# Fitting a minibinder to a HEPN domain protein

The starting design is a 73-residue minibinder that rests its second and third helices against a RiboL-PSP-HEPN domain-containing protein from Lewinella sp. W8.

Target sequence: MPNTRISGNYSRKEQDMIRSYVLLVHAEIESFFEERAKSKVESEFIKWKNKRKRSNTLLNLVAFLGAEIDWSKKKRTDKDQIQFRLNVLVTHFQNGVVQKNNGIKPDNLFKLLLPTGLEVADFDPTWLIEMENFGKDRGTIAHQPLSVQNTIDKVTEVDRIKNRILPEIAILDRLLSNK

Starting binder: MTERERLKAEKAALLAEIDELAAKAKNPELYLKLRGRIAALAVEDDDDDASIRDVIDLFRGAIERMRRELRKQ

Structure prediction before any mutation:
Amino acid sequence: MPNTRISGNYSRKEQDMIRSYVLLVHAEIESFFEERAKSKVESEFIKWKNKRKRSNTLLNLVAFLGAEIDWSKKKRTDKDQIQFRLNVLVTHFQNGVVQKNNGIKPDNLFKLLLPTGLEVADFDPTWLIEMENFGKDRGTIAHQPLSVQNTIDKVTEVDRIKNRILPEIAILDRLLSNK
Amino acid sequence: MTERERLKAEKAALLAEIDELAAKAKNPELYLKLRGRIAALAVEDDDDDASIRDVIDLFRGAIERMRRELRKQ
């Protein structure tokens, strides 16, 4: 019923704008982690191809995904068997992990980022709880009728995003650059 | 000792290491599947020791990461 606008500082239109803001922020964060994981793996594979230096990212891909591919010699005429196998592994990560990712809850982030070289200890436990809750809130906004949704406090939501969610993302980005 | 003989010994050592990790793991399925991939490396039949060396070294690094993951389990 529309009689709560005055007491709550929010109109129904303001609630729609706040919900849209949450959905957009969630999508931007999800896209960031997906692209960051993809680009880290791509750049490390390119570096390996050019210099043949061991890459911690490629070792981590083998640890998490190596069981999914066949490492046996396939053809005697294929002169670079390891490059072929690593390319299959990288493609599997991109198509089987990154492309299929749906969300930014801790389980999503671990599947995207542990194979790239981050470790569980690199993540702030309080931030992981926040990301679990943020992902649940996004799911409610995206998939449930407005009639069953709670009102959203704009000040609290903006504060959560700006001061509790985004700063840790910058830390993780920097850590991943050093892996 | 030849490089091929060293590669065979290193493969056997990797299999022993992953068996150790699988025995400690709460969910050994990933370890056992990776073990199967390592076991299938045909070191004796490969014409290119350097290519097999690269694969063995990759698996060694992967097992080191898996050991770290187990300590945090």
């Amino acid at each position: 019923m529309p009689n709560t606008r005055i007491s709550g500082n929010y109109s129904r239109k303001e609630q729609d704008m706040i919900r849209s803001y949450v959905l957009l922020v969630h999508a931007e964060i999800e896209s960031f982690f997906e692209e960051r994981a993809k680009s880290k793996v791509e750049s490390e594979f390119i570096k390996w191809k050019n210099k043949r230096k061991r890459s911690n990212t490629l070792l981590n891909l083998v640890a998490f995904l190596g069981a999914e591919i066949d490492w046996s010699k396939k053809k005697r005429t294929d002169k670079d068997q390891i490059q072929f196998r690593l390319n299959v592994l990288v493609t599997h990560f991109q198509n089987g992990v990154v492309q299929k990712n749906n969300g930014i809850k801790p389980d999503n982030l671990f599947k995207l980022l542990l194979p790239t070289g981050l470790e569980v200890a690199d993540f702030d436990p309080t931030w992981l709880i926040e990301m679990e809750n943020f992902g649940k809130d996004r799911g409610t906004i995206a998939h449930q009728p407005l009639s069953v949704q709670n009102t959203i406090d704009k000040v609290t939501e903006v504060d959560r995003i700006k001061n509790r969610i985004l700063p840790e993302i910058a830390i993780l980005d920097r850590l991943l650059s050093n892996k | 000792m030849t490089e091929r003989e060293r590669l065979k010994a290193e493969k056997a050592a990797l299999l022993a290491e992953i068996d150790e990790l699988a025995a400690k793991a709460k969910n050994p399925e990933l370890y056992l599947k990776l073990r199967g991939r390592i076991a299938a490396l045909a070191v004796e039949d490969d014409d290119d020791d350097a290519s097999i060396r690269d694969v063995i070294d990759l698996f060694r690094g992967a097992i080191e990461r898996m050991r770290r993951e187990l300590r945090k389990q």

On the binder's third helix, Val55, Leu58, Phe59 and Ala62 cover a hydrophobic patch that includes the target's Leu59, Val62, Trp71 and Ile82. Binder Arg65 hydrogen-bonds to target Asn60 and the backbone of Leu114 and Leu118. From the second helix, Leu34 and Arg37 meet the target around Ala67.

All structures and outcomes here are computed, and none has been measured. Each candidate modifies the best design so far, the incumbent, and substituted positions always belong to the binder.

## 1. Positions 54, 62 and 65

Does putting serine in place of Asp54, glycine in place of Ala62 and histidine in place of Arg65 leave binding intact? No, predicted binding is severely impaired.

No reliable pose emerges. Histidine may be too short for Arg65's hydrogen bonds, and glycine removes a methyl group that met target Val62 and Ala63, but these effects cannot be separated.

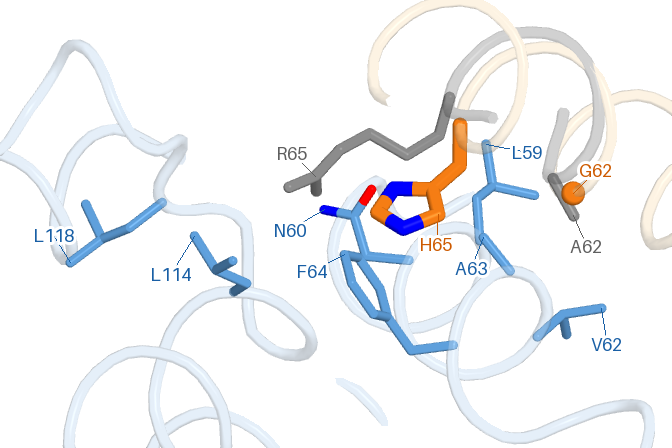
Histidine in place of Arg65 and glycine in place of Ala62, overlaid on the earlier pose, with old side chains gray, new ones orange and target residues, including Asn60 and Ala63, blue. Here and below, any dashes link polar atoms that lie close in one sampled model; the discussion ignores those that don't recur across predictions.

## 2. Positions 37, 61 and 69

Is binding lower or higher with histidine in place of Arg37 and methionine in place of both Gly61 and Glu69? Much lower, by prediction.

Arg37 hydrogen-bonds to the target backbone at Ala67 and Ile69, while binder Glu69 lies against target Phe64. Disturbing either could matter, though the candidate's placement is too uncertain to tell.

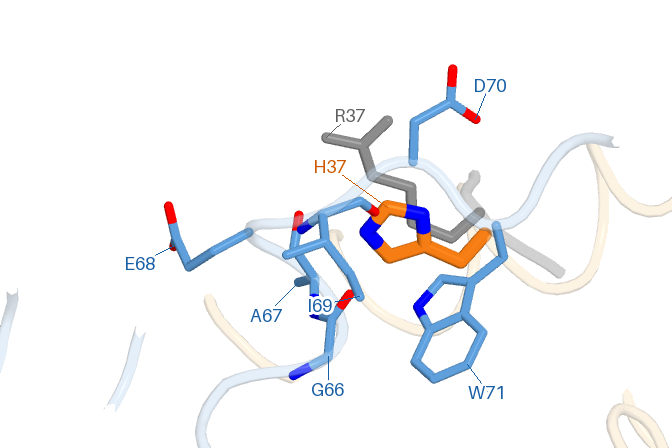
Histidine in place of Arg37, overlaid on the earlier pose beside target Ala67, Ile69 and Trp71.

## 3. Positions 34, 41 and 54

Could alanine in place of Leu34, histidine in place of Leu41 and asparagine in place of Asp54 boost binding? No, they are expected to reduce it.

The binder adopts a different pose. Position 34 trades target Gly66 and Ala67 for Ser20, Leu23 and Leu24, and position 41 leaves target Trp71 to hydrogen-bond with Asp16. Losing two leucines may make the original site less attractive.

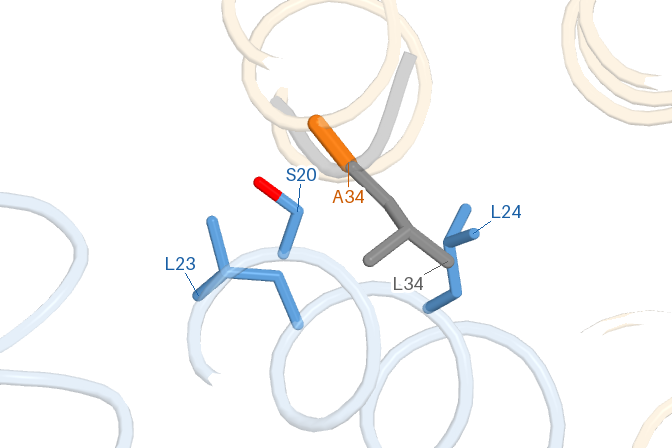
Alanine in place of Leu34 near target Ser20, Leu23 and Leu24, with the old binder overlaid on the new pose.

## 4. Positions 40, 51 and 59

Would serine in place of Ala40, threonine in place of Ser51 and leucine in place of Phe59 mature affinity? No, predicted affinity erodes sharply.

Ala40 and Ser51 only graze the target, whereas Phe59 sits against its Val62 and Trp71. The lost aromatic ring is a plausible cause, with no dependable pose to confirm it.

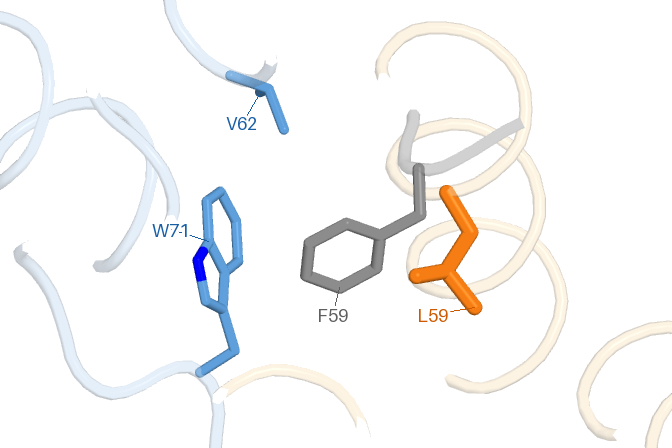
Leucine in place of Phe59, overlaid on the earlier pose beside target Val62 and Trp71.

## 5. Positions 30 and 51

Does binding survive lysine in place of Leu30 and asparagine in place of Ser51? Yes, and it is predicted to improve.

Where serine hardly reached the target, Asn51 hydrogen-bonds to its Arg52 and rests on Ile82. Position 30 stays peripheral. The longer amide may explain the gain, despite binder Lys33 losing its salt bridge to target Glu68 and binder Leu41 leaving target Trp71. Both substitutions enter the new incumbent.

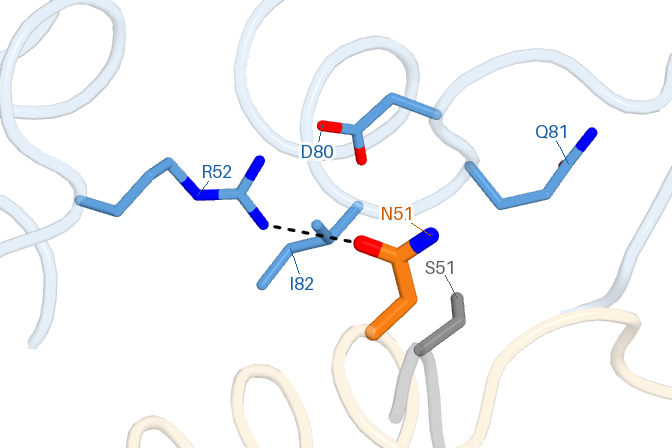
Asparagine in place of Ser51, with target Arg52, Gln81 and Ile82.

## 6. Positions 44 and 61

Is binding weaker or stronger with aspartate in place of both Glu44 and Gly61? Far weaker, as modelled.

Glu44 has no steady partner, and Gly61 skims target Arg54 and Leu59. The incumbent's arrangement may leave little room for a side chain at 61, but the candidate gives no trustworthy pose to check.

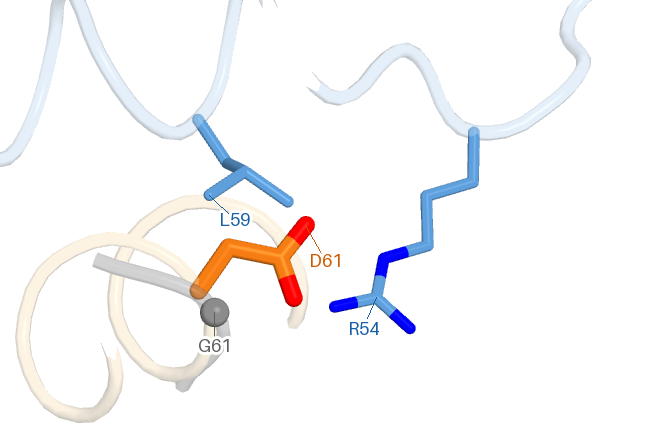
Aspartate in place of Gly61, overlaid on the earlier pose near target Arg54 and Leu59.

## 7. Positions 33, 59 and 65

Could serine in place of Lys33, tyrosine in place of Phe59 and leucine in place of Arg65 tighten binding? No, it is expected to weaken greatly.

The pose is unresolved. Leucine cannot supply arginine's hydrogen bonds, and tyrosine would bring a hydroxyl toward the target's hydrophobic Val62 and Trp71, so either might contribute.

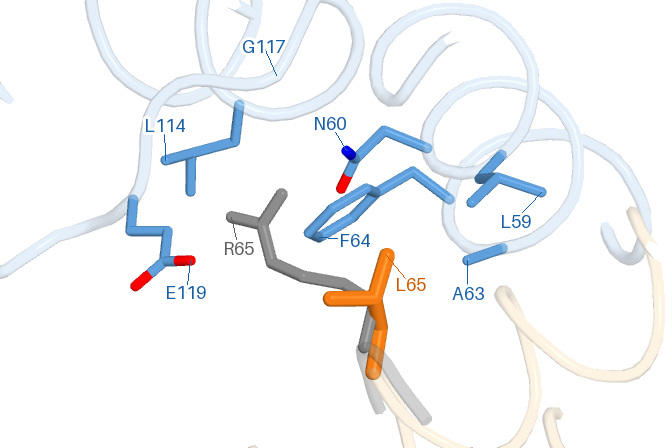
Leucine in place of Arg65, with target Asn60, Phe64 and Leu114.

## 8. Positions 34 and 62

Would methionine in place of Leu34 and valine in place of Ala62 count as affinity maturation? No, computed affinity falls steeply.

No convincing complex appears. Ala62 fits against target Val62 and Ala63, where branched valine may be too bulky, although methionine could also upset packing at target Gly66 and Ala67.

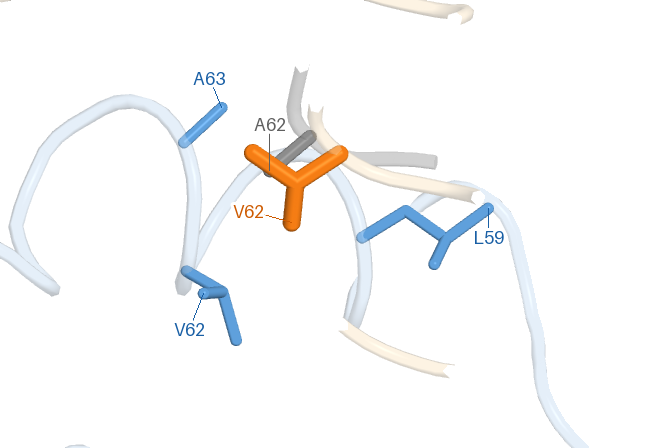
Valine in place of Ala62, with target Leu59, Val62 and Ala63.

## 9. Positions 37 and 47

Does binding hold with alanine in place of Arg37 and phenylalanine in place of Asp47? No, it suffers badly in the prediction.

Ala37 still touches target Trp71 but loses the backbone hydrogen bonds, and binder Leu34 slips off target Ala67. Phe47 exchanges a salt bridge with target Lys73 for packing against Gln81 and Ile82, which apparently fails to compensate.

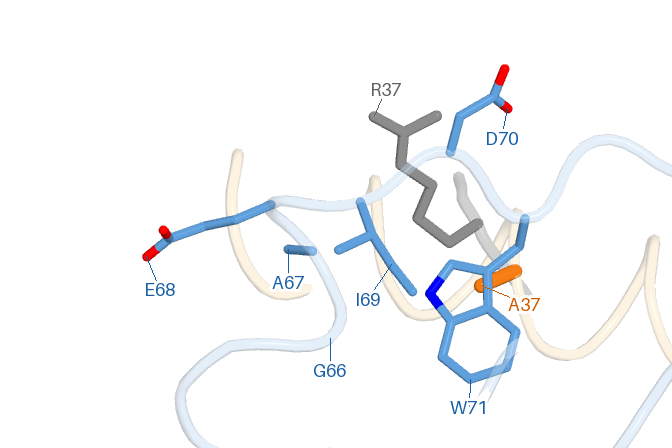
Alanine in place of Arg37, with target Ala67, Ile69 and Trp71.

## 10. Positions 54, 65 and 69

Is binding lower or higher with threonine in place of Asp54, tyrosine in place of Arg65 and proline in place of Glu69? Predicted binding is far lower.

With no credible pose, several explanations remain. Threonine cannot keep the salt bridge Asp54 now makes with target Arg52, tyrosine is unlikely to reproduce Arg65's hydrogen bonds, and proline tends to break helices.

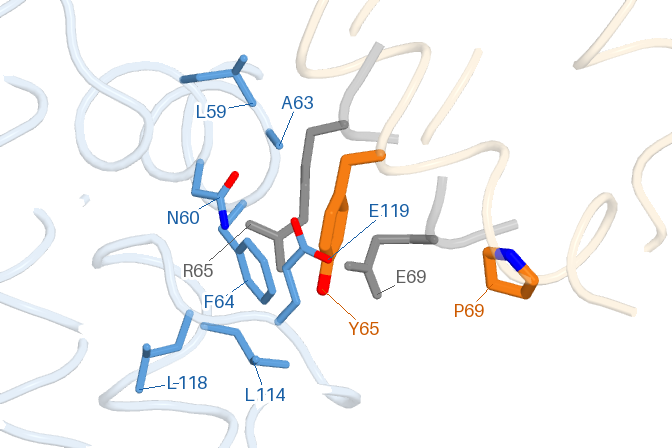
Tyrosine in place of Arg65 and proline in place of Glu69, with target Asn60, Phe64 and Glu119.

## 11. Positions 37, 47 and 55

Could glutamine in place of both Arg37 and Asp47, with leucine in place of Val55, boost binding? Yes, stronger binding is predicted.

Gln37 makes fewer contacts than arginine but still hydrogen-bonds to the target's Ile69 backbone and leans on Trp71. Leu55 keeps target Ile82 and also reaches Trp71. That extra hydrophobic packing may outweigh position 47's lost salt bridge to target Lys73. All three substitutions join the incumbent.

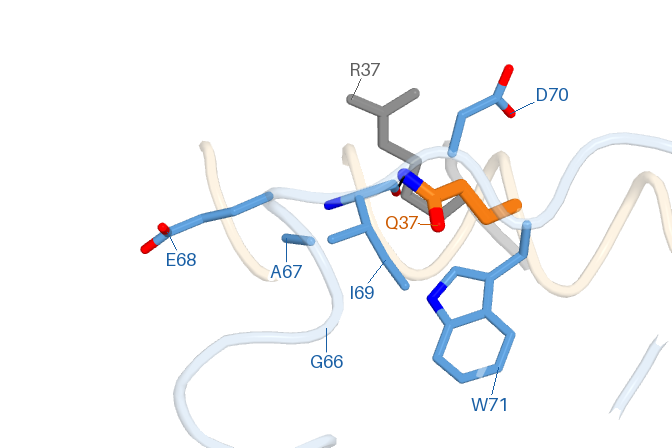
Glutamine in place of Arg37, with target Ala67, Ile69 and Trp71.

## 12. Positions 33, 41 and 65

Would asparagine in place of Lys33, aspartate in place of Leu41 and leucine in place of Arg65 mature affinity? No, modelled affinity drops heavily.

Leu65 touches target Leu59 and Asn60 without arginine's hydrogen bonds, and binder Glu69 leaves target Phe64. Asn33 loses lysine's hydrogen bond to the target's Ala67 backbone. New contacts, including a salt bridge from Asp41 to target Arg85, seem insufficient.

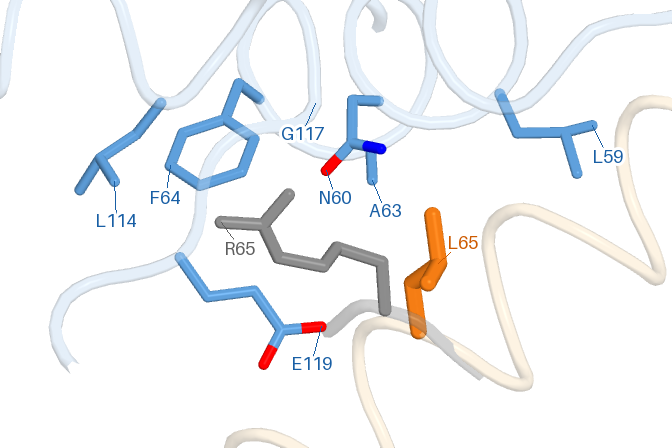
Leucine in place of Arg65, with target Leu59, Asn60 and Phe64.

## 13. Positions 34, 44 and 61

Does alanine in place of Leu34, with aspartate in place of both Glu44 and Gly61, leave binding intact? No, a large loss is predicted.

The binder relocates: Ala34 meets target Leu24, while Asp44 and Asp61 pair with target Lys13 and Lys162. Both candidates carrying Ala34 change pose, suggesting that leucine helps hold the original site, though neither isolates it.

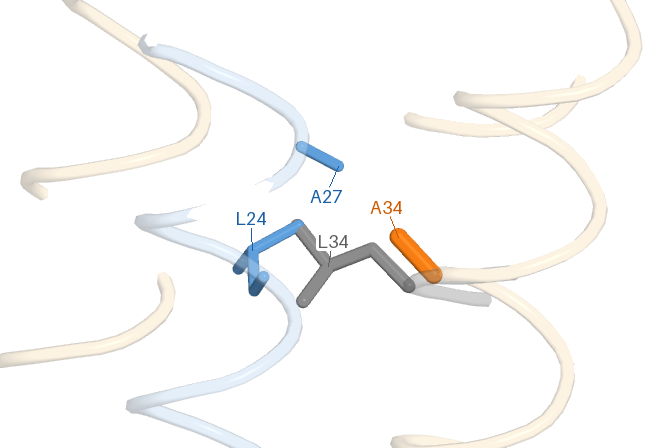
Alanine in place of Leu34 near target Leu24 and Ala27, with the old binder overlaid on the new pose.

## 14. Positions 23 and 71

Is binding lower or higher with proline in place of Ala23 and alanine in place of Arg71? Much lower, as computed.

Neither original residue steadily touches the target, so contacts do not explain this, and no clear pose forms. Proline may disrupt the binder's first helix.

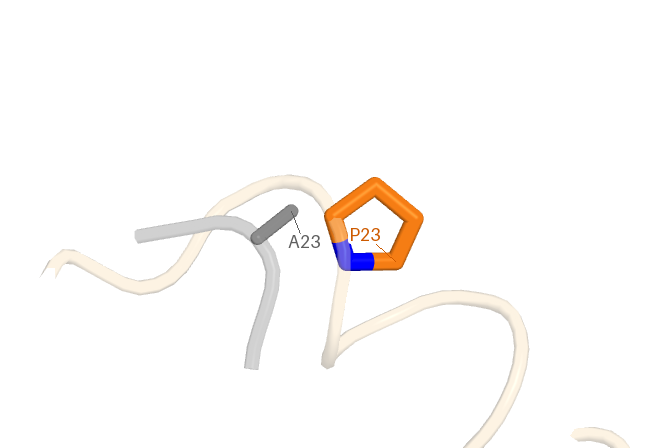
Proline in place of Ala23, with no target residue close enough to draw.

## 15. Positions 29, 33 and 61

Could alanine in place of Glu29, asparagine in place of Lys33 and aspartate in place of Gly61 strengthen binding? No, it is expected to fall sharply.

Position 29 still has no steady partner. Asp61 gains a salt bridge to target Arg54, but the pose shifts. Despite other new contacts, binder positions 33, 37 and 51 lose their hydrogen bonds to target Ala67, Ile69 and Arg52, respectively, which may cost more than is gained.

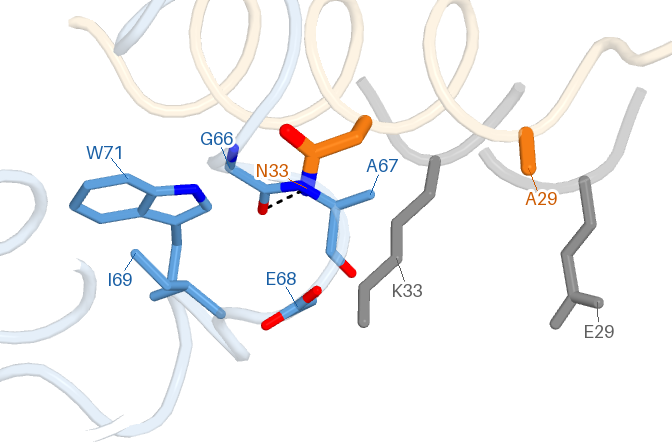
Asparagine in place of Lys33 and alanine in place of Glu29, with target Ala67, Glu68 and Ile69.

## What this target wants

The best design is candidate 11, carrying Lys30, Gln37, Gln47, Asn51 and Leu55. Its interface is confidently modelled, and its predicted binding is far better than the starting design's.

Final binder: MTERERLKAEKAALLAEIDELAAKAKNPEKYLKLRGQIAALAVEDDQDDANIRDLIDLFRGAIERMRRELRKQ

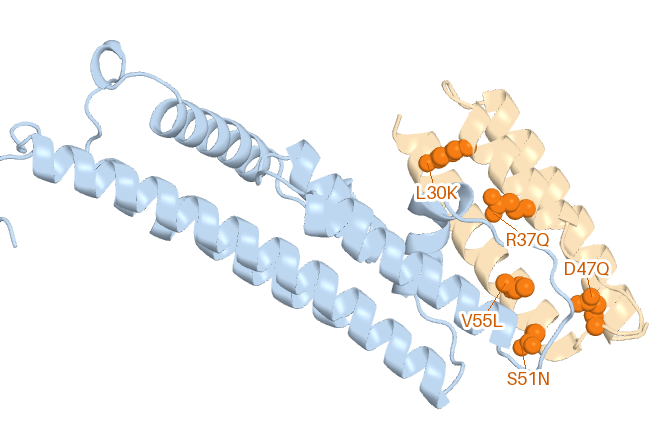
The final complex, with the target pale blue, the binder pale orange and side chains that differ from the start as orange spheres.

The predictions favor a hydrophobic face on the binder's third helix: Leu55, Leu58 and Phe59 over the target's Val62, Trp71, Ile82 and Leu86, with a small Ala62 and Met66 against target Ala63. On the second helix, they favor Lys33 and Leu34 at target Ala67, and a side chain at 37, such as glutamine, that can hydrogen-bond to the target's Ile69 backbone.

Polar contacts frame this patch. Binder Asn51 and Asp54 engage target Arg52 at one end. At the other, binder Arg65 hydrogen-bonds to target Asn60 and nearby backbone, while binder Arg68 pairs with target Glu119.

Because every candidate combines substitutions, individual preferences remain inferences. With that caveat, the predictions favor keeping the binder's Arg65, Phe59, Ala62 and Gly61, and avoiding alanine at 34 or 37 and proline within the helices.